# Substitutions in an antibody Fv against a Bradyrhizobium plasmid maintenance system killer protein

Target: MRIGFSTAALARTFSEFDRLRRAFGDEMAYKLANRMAVLDAADTLALVPSMPPIGCRQLDGDARFGVMVAKTQRLVFCAVGANVRKRAVDLARVTEIEIEGVR

Starting Fv, numbered sequentially along each chain: VH: EVQLVESGGGVVQPGRSLRLSCAASGFTFSDYHMHWVRQAPGKGPEWVAVIWGDGGETHSADSVKGRFTISRDNSFNTLYLQMNSLGPEDTAVYYCARDGYDDGHYYIGDYLAFWGQGTLVTVSS VL: QSVLTQPPSVSGAPGQRVTISCTGSSSNIILSSRRHWYQQLPGRAPKLLIFDNNKRPSGVPDRFSGSKSGTSASLAITGLQTEDEAYYYCQSYGFFSSRMVFGGGTKVTVL

Backbone model:
Amino acid sequence: MRIGFSTAALARTFSEFDRLRRAFGDEMAYKLANRMAVLDAADTLALVPSMPPIGCRQLDGDARFGVMVAKTQRLVFCAVGANVRKRAVDLARVTEIEIEGVR
Amino acid sequence: EVQLVESGGGVVQPGRSLRLSCAASGFTFSDYHMHWVRQAPGKGPEWVAVIWGDGGETHSADSVKGRFTISRDNSFNTLYLQMNSLGPEDTAVYYCARDGYDDGHYYIGDYLAFWGQGTLVTVSS
Amino acid sequence: QSVLTQPPSVSGAPGQRVTISCTGSSSNIILSSRRHWYQQLPGRAPKLLIFDNNKRPSGVPDRFSGSKSGTSASLAITGLQTEDEAYYYCQSYGFFSSRMVFGGGTKVTVL
């Protein structure tokens, strides 16, 4: 999928691996890099694995999604497009996502 | 209609400098990441540098890092490449290219939807 | 050492199908699995032909198609025509380095 970022600052952090390491530490930076590669390789959101270790899930109350990066932390993103403002998201039609951060 | 017109190419001696320009029209210039790509005679394209739509971030190939500087002037819809310490390996056609997507989502890793006609830089003694 | 490898040449008769492979390798840069393709006619700038593996820009005939499987991608040209004689380049990008990577190119010859 095409990957964007909610802020210029977040995009800048993810544009270089050393910045990613500085912002999140070494172990988390490697997890984030792996999850970014998984999201890039999936043609649609429906193809992102829902089982551990990726564990992609829709988050409560929003058209937001998260993939696991630690036991209690997820890389959080939203689906971009006209039909993604509702809780009922057709995952097979999502081809663009916007990263919001780690929660 | 998207138009990109490069200028400033020519023949120079090793160790000299050149400044390339690219005049952009037909789109909102500041909304797009802009790139320089070069192509040596008989070879494939080599990506040189990118600058973000707002001018806030730049990246360049290792082969030109420290010698080449990409910049832009959004008031005049113009992209620049300052090339210092030129060597024979820098001989190429230099293309101005526009990224394929609007900058509003800070997308990464795009393609080059529009290319200029190029300007030839020849470095010879 | 991220590289996109293409065959140096392929050939076909008019009306035939040809395919061009593009295989990625990586060392210090995580290379995206997404592939983009450009056609370069003699004496011209490259032109976008296929983006995001299999999408065609407006004005590109449907006899050009792209596909991807893992780190390998393919461009297919069906109904080969004499005007298809050109160089074809694949492209991707490196994560966390903001760099574009081009293949060495494939010359298509129409017999």

All structures and effects below are unverified predictions from a structural model, not measurements.

## Mutant 1

Carrying VH G104R + VL F95L, the binder had a stronger predicted interaction than the starting design. In CDR-L3, leucine kept phenylalanine's packing on target D40 and added A37, perhaps fitting that helix better. VH position 104 made no steady contact either way, so its contribution was unclear. This became the working design.

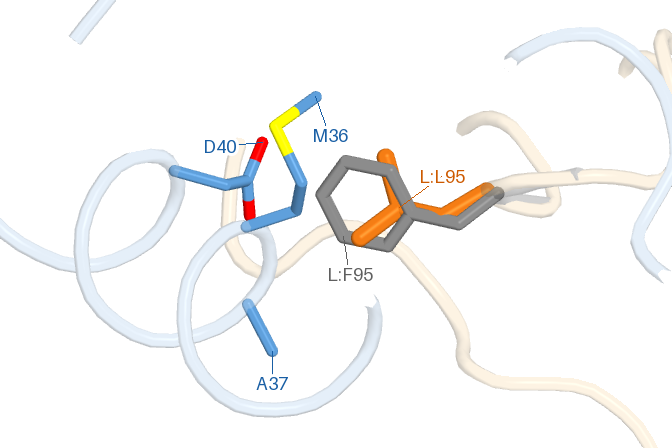
VL F95L near target A37 and D40, with the old side chain gray, the new one orange and target residues blue. Each close-up shows one of several predicted models, with close polar atoms joined by dashes; the discussion ignores those that don't recur across predictions.

## Mutant 2

The interface for VH W52G + VL I30T + VL S97D was likely worse than the working design's. Glycine removed the CDR-H2 tryptophan's packing on target A11 and R12, plausibly the main cost. VL T30 lost a marginal contact with target A33, while VL D97 kept the backbone hydrogen bond to target S15.

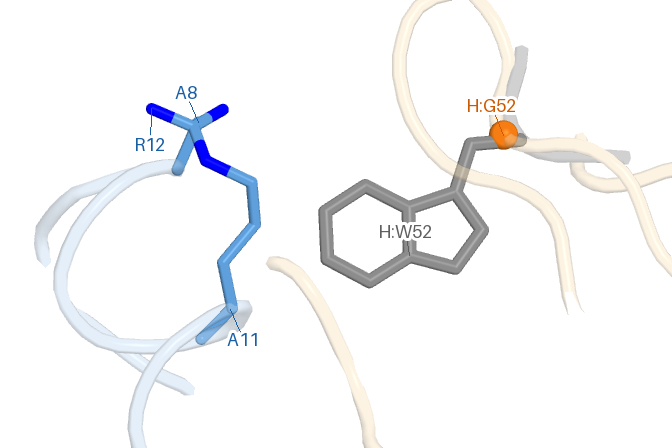
VH W52G near target A11 and R12.

## Mutant 3

Here VH Y106S + VL R34M lowered predicted binding. The CDR-H3 tyrosine had covered target F5, T7, A8 and A11, a patch serine was probably too small to fill. In CDR-L1, methionine traded a salt bridge with target D40 for packing on M1 and R2.

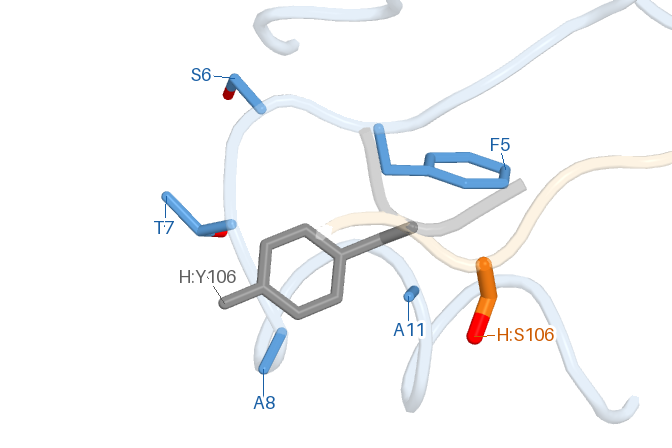
VH Y106S near target F5, T7, A8 and A11.

## Mutant 4

With VH G56S + VH Y106R + VL R34I, the modelled interaction was weaker than the working design's. VH R106 reached target A8 and A11 but not F5 or T7, and its charge seemed ill suited to this largely nonpolar patch. VL I34 gave up the salt bridge to target D40, and VH S56 only grazed target R12.

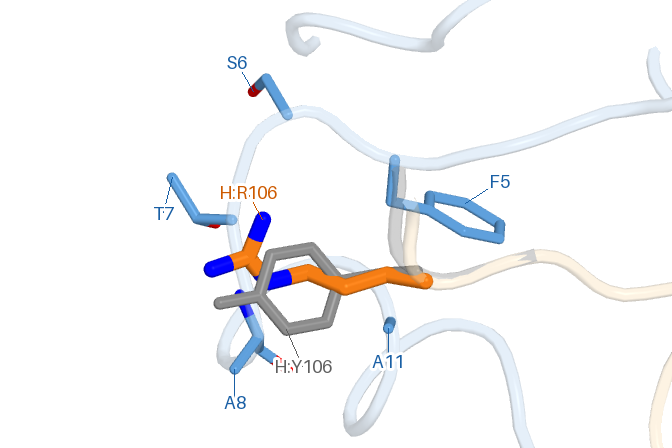
VH Y106R near target F5, T7, A8 and A11.

## Mutant 5

The interface for VH Y101L + VH D110N was likely better than the working design's. Leucine kept tyrosine's packing on target R2 without its hydrogen bond, and VH position 110 made no steady contact before or after. The backbones of VH I108 and G109 gained hydrogen bonds to target R2, suggesting that CDR-H3 had settled better around it. Both substitutions were carried forward.

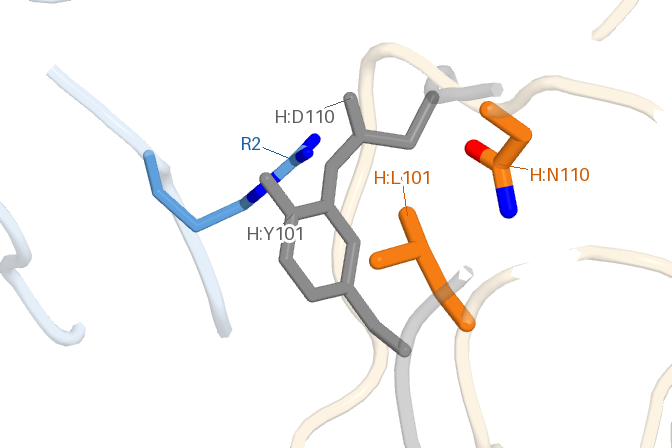
VH Y101L + VH D110N near target R2.

## Mutant 6

Here VH W52F + VH Y107R + VH I108V reduced predicted binding. The smaller ring of VH F52 lost tryptophan's contacts with target A11 and R12. VH R107 still packed on target R2 but lost tyrosine's contacts with G4 and E96, including a hydrogen bond. Valine preserved isoleucine's contacts, making the other two likelier causes.

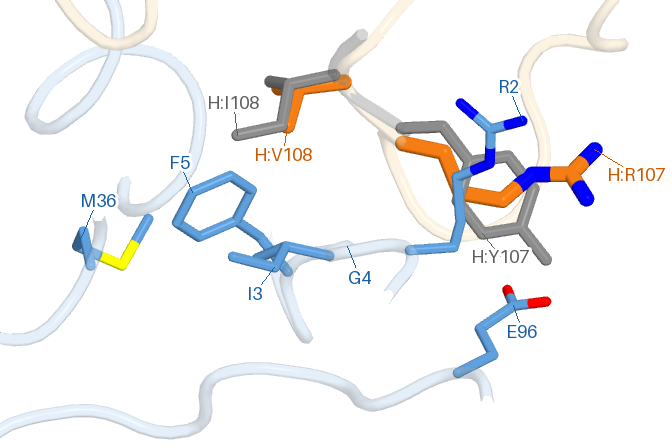
VH Y107R + VH I108V near target R2, I3, G4 and E96.

## Mutant 7

Carrying VH G109E + VL F96Y, the binder had a much weaker predicted interaction than the working design. The backbone hydrogen bonds from VH positions 108 and 109 to target R2 both vanished. VL Y96 hydrogen-bonded to the backbone of target A33 but lost packing on F14 and L20, so its hydroxyl may have suited this hydrophobic pocket poorly.

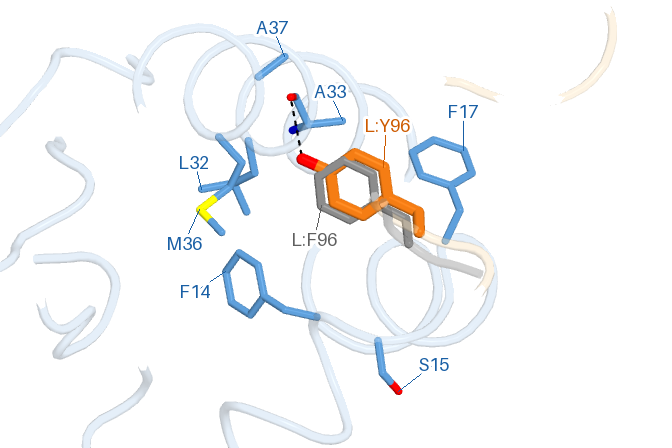
VL F96Y near target F14, F17, A33 and M36.

## Mutant 8

The interface for VH E57G + VH Y106R was likely far worse than the working design's. Glycine removed CDR-H2's salt bridge to target R19 and packing on R12, while arginine again left target F5 and T7 uncovered. Losing grip on two neighboring patches could explain the large drop.

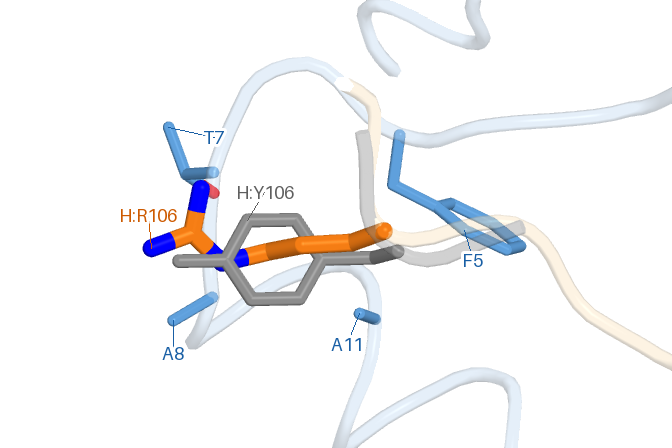
VH Y106R near target F5, T7, A8 and A11.

## Mutant 9

Here VH H59N + VH Y107F + VH G109D sharply lowered predicted binding. VH N59 kept the hydrogen bond to target E16 but not the packing. VH F107 packed well but, lacking a hydroxyl, could not hydrogen-bond to target E96. VH D109 kept its backbone bond to target R2, while VH I108 lost its own. These modest changes did not fully explain the drop.

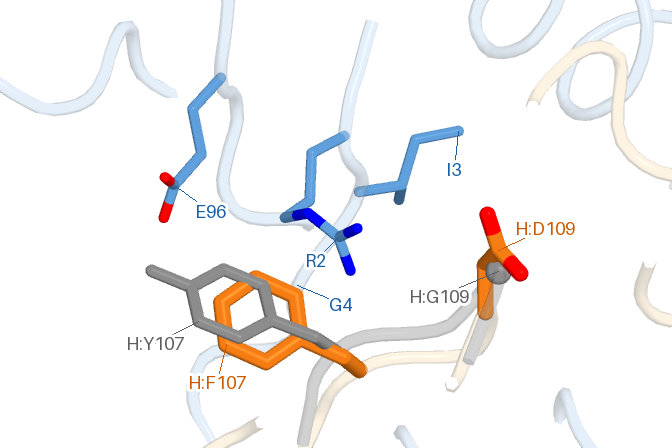
VH Y107F + VH G109D near target R2 and E96.

## Mutant 10

With VH L101M + VH G109D + VL S33L, the modelled interaction was weaker than the working design's. The CDR-L1 serine had made several hydrogen bonds to target D40 and packed on A41, whereas leucine only brushed them. VH M101 lost contact with target R2. VH D109 swapped its backbone bond to that arginine for a salt bridge, apparently too little compensation.

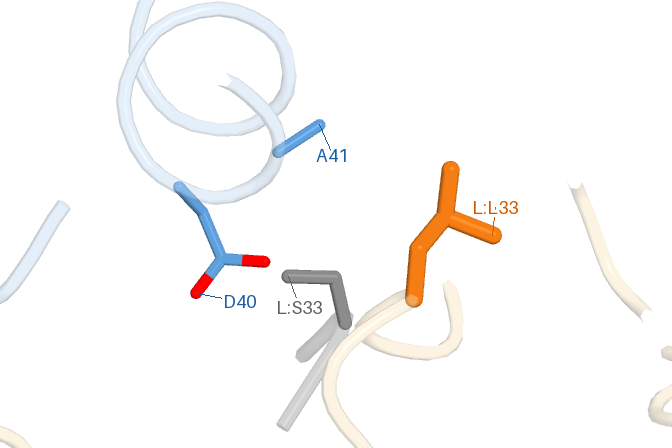
VL S33L near target D40 and A41.

## Mutant 11

The interface for VH Y106F + VL S32P was likely worse than the working design's. Phenylalanine kept all of tyrosine's packing. Proline lost serine's hydrogen bond to target D40, and VL S33 lost one too, so a stiffened CDR-L1 was the more plausible cause.

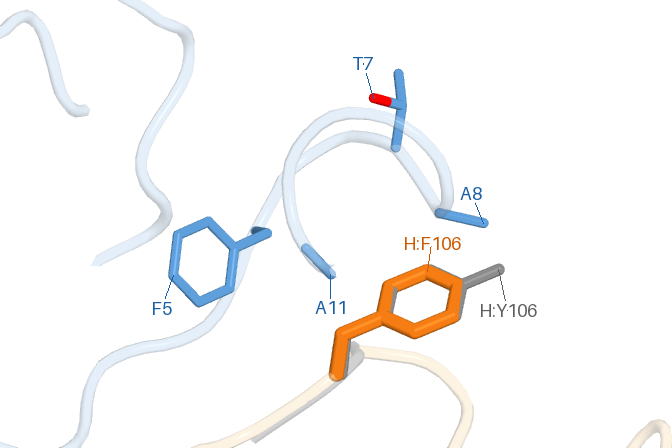
VH Y106F near target F5, T7, A8 and A11.

## Mutant 12

Here VH W52K + VL S32F greatly reduced predicted binding. Lysine lost the packing on target A11 and R12, and phenylalanine traded a hydrogen bond to target D40 for packing on M36. The pose shifted, perhaps to accommodate the ring, and VH E57 and H59 lost interactions with target R12, R19 and E16.

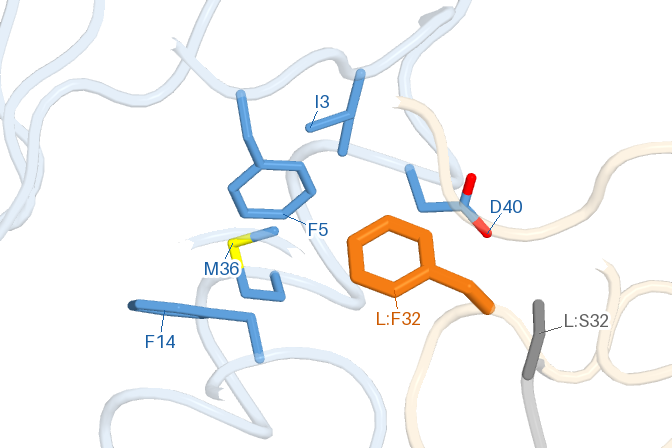
VL S32F near target M36 and D40, with the old binder laid onto the new pose.

## Mutant 13

Carrying VH E57K + VL R34L + VL S98G, the binder had a weaker predicted interaction than the working design. VH K57 hydrogen-bonded to target S15 but replaced the salt bridge to R19 with probable repulsion. VL L34 removed a positive charge near target R2 yet hardly packed there, and VL G98 lost the hydrogen bonds to target S15.

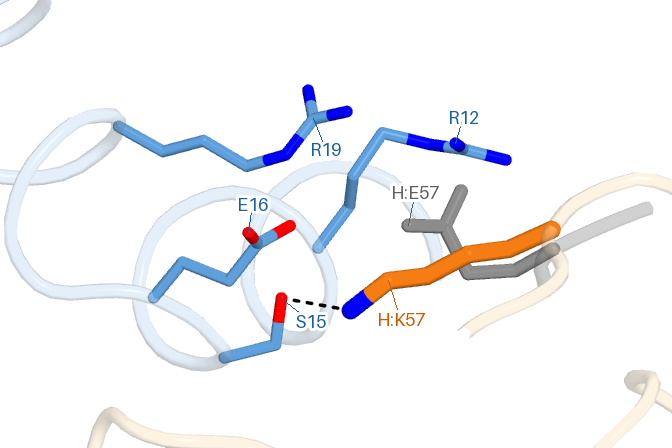
VH E57K near target S15 and R19.

## Mutant 14

The interface for VH L101E + VL L95Y + VL F96A was likely far worse than the working design's. VH E101 gained a salt bridge to target R2, and VL Y95 added packing and a hydrogen bond along the target's A33–D40 stretch. But VL A96 lost contact with target F14, L20, A33 and M36 and its backbone bond to F17. Emptying that pocket probably outweighed the gains.

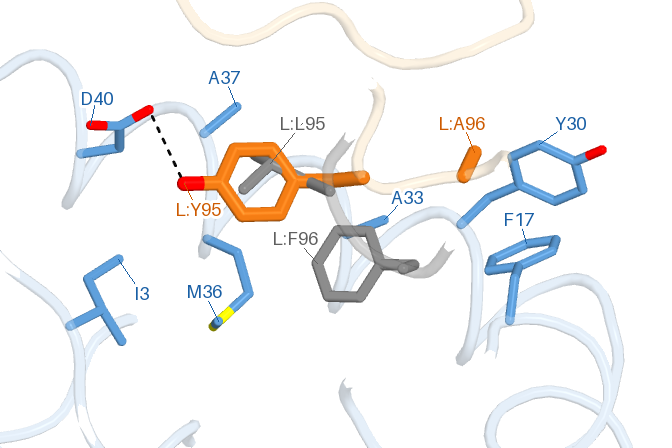
VL F96A + VL L95Y near target F17, M36 and D40, with the old binder laid onto the new pose.

## Mutant 15

Here VH Y106L + VL S32G kept predicted binding about steady. Leucine packed only on target A8 and A11, suggesting that an aliphatic side chain could suffice. Glycine lost the hydrogen bond to target D40, but VL R34 and Y93 picked up polar contacts with it, possibly compensating. The working design stayed unchanged.

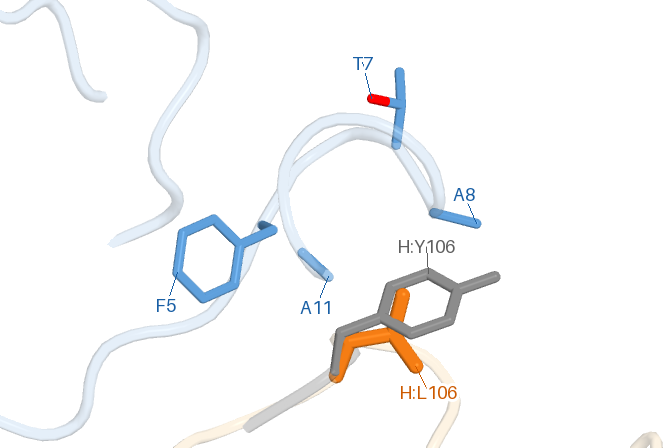
VH Y106L near target A8 and A11.

## Mutant 16

With VH Y107R + VL R34F + VL Y93W, the modelled interaction was stronger than the working design's. Unlike in mutant 6, VH R107 formed a salt bridge with target E96, replacing tyrosine's hydrogen bond. VL F34 packed on target M1 and R2 and removed a like charge beside R2, which may have helped. VL position 93 made no steady contact either way. All three were kept, with no way to separate their contributions.

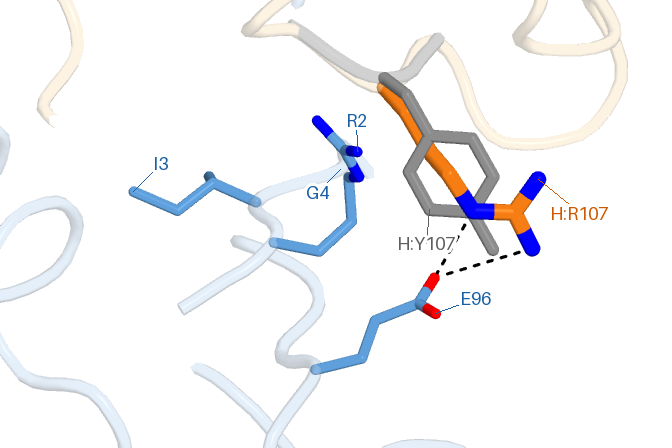
VH Y107R near target R2 and E96.

## Mutant 17

The interface for VH E57M + VH I108P + VL S98A was likely worse than the working design's. Proline, which has no backbone NH, lost isoleucine's hydrogen bonds to target R2 and I3 and most of its packing. Methionine packed on target R12 and R19 without the salt bridge, and alanine lost the hydrogen bond to target S15.

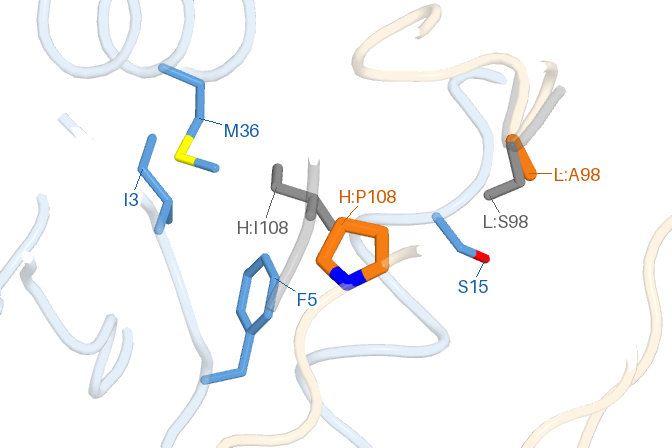
VH I108P + VL S98A near target I3, F5 and S15.

## Mutant 18

Here VH W52Y + VL S32R + VL D52E sharply lowered predicted binding. VH Y52 lost the packing on target A11 and R12. VL R32 gained a salt bridge to target D40, and VL E52 in CDR-L2 kept one to target R2. However, that arginine lost its bonds to the CDR-H3 backbone and sat near VH R107 and VL K55, suggesting an unfavorable cluster of positive charge.

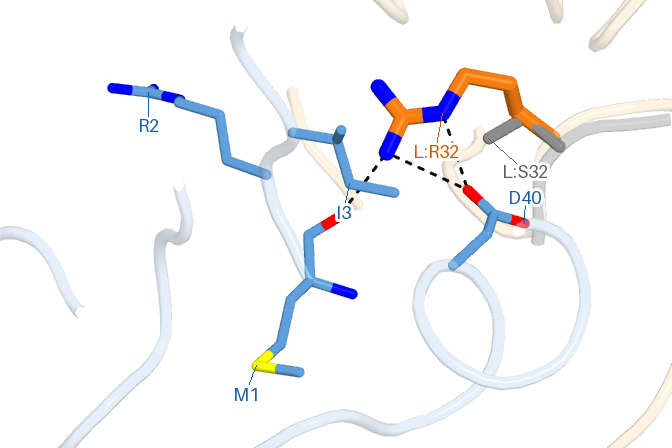
VL S32R near target M1, R2 and D40.

## The final design and what the target wants

Mutant 16 was the best overall, with a confidently modelled interface and far better predicted binding than the start. It carried VH Y101L + G104R + Y107R + D110N and VL R34F + Y93W + F95L.

Final sequences: VH: EVQLVESGGGVVQPGRSLRLSCAASGFTFSDYHMHWVRQAPGKGPEWVAVIWGDGGETHSADSVKGRFTISRDNSFNTLYLQMNSLGPEDTAVYYCARDGLDDRHYRIGNYLAFWGQGTLVTVSS VL: QSVLTQPPSVSGAPGQRVTISCTGSSSNIILSSFRHWYQQLPGRAPKLLIFDNNKRPSGVPDRFSGSKSGTSASLAITGLQTEDEAYYYCQSWGLFSSRMVFGGGTKVTVL

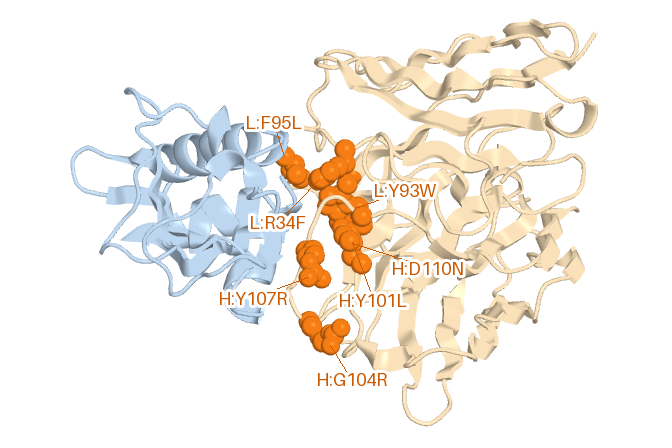
The final complex, with the target pale blue, the binder pale orange and side chains differing from the start as orange spheres.

Since substitutions always came in groups, single-position preferences remained inferences. Along the target's N-terminal strand, the predictions favored backbone hydrogen bonds from VH H105, I108 and G109. Around target R2, they favored hydrophobic VH L101 and VL F34 plus acidic VL D52, while VH R107 could pair with target E96.

On the helices, they favored tryptophan at VH 52 against target A11 and R12, a large, uncharged side chain at VH 106, and glutamate at VH 57 opposite target R19. VL F96 suited the pocket at target F17, A33 and M36. Target D40 was best served by small residues at VL 32 and 33, ideally serines, with VL L95 alongside, and target S15 by the hydroxyl of VL S98.

The predictions disfavored replacing VH W52, VH E57 or VL F96, and placing serine or arginine at VH 106, acids at VH 109, proline at VH 108 or VL 32, or bulky residues at VL 32 and 33.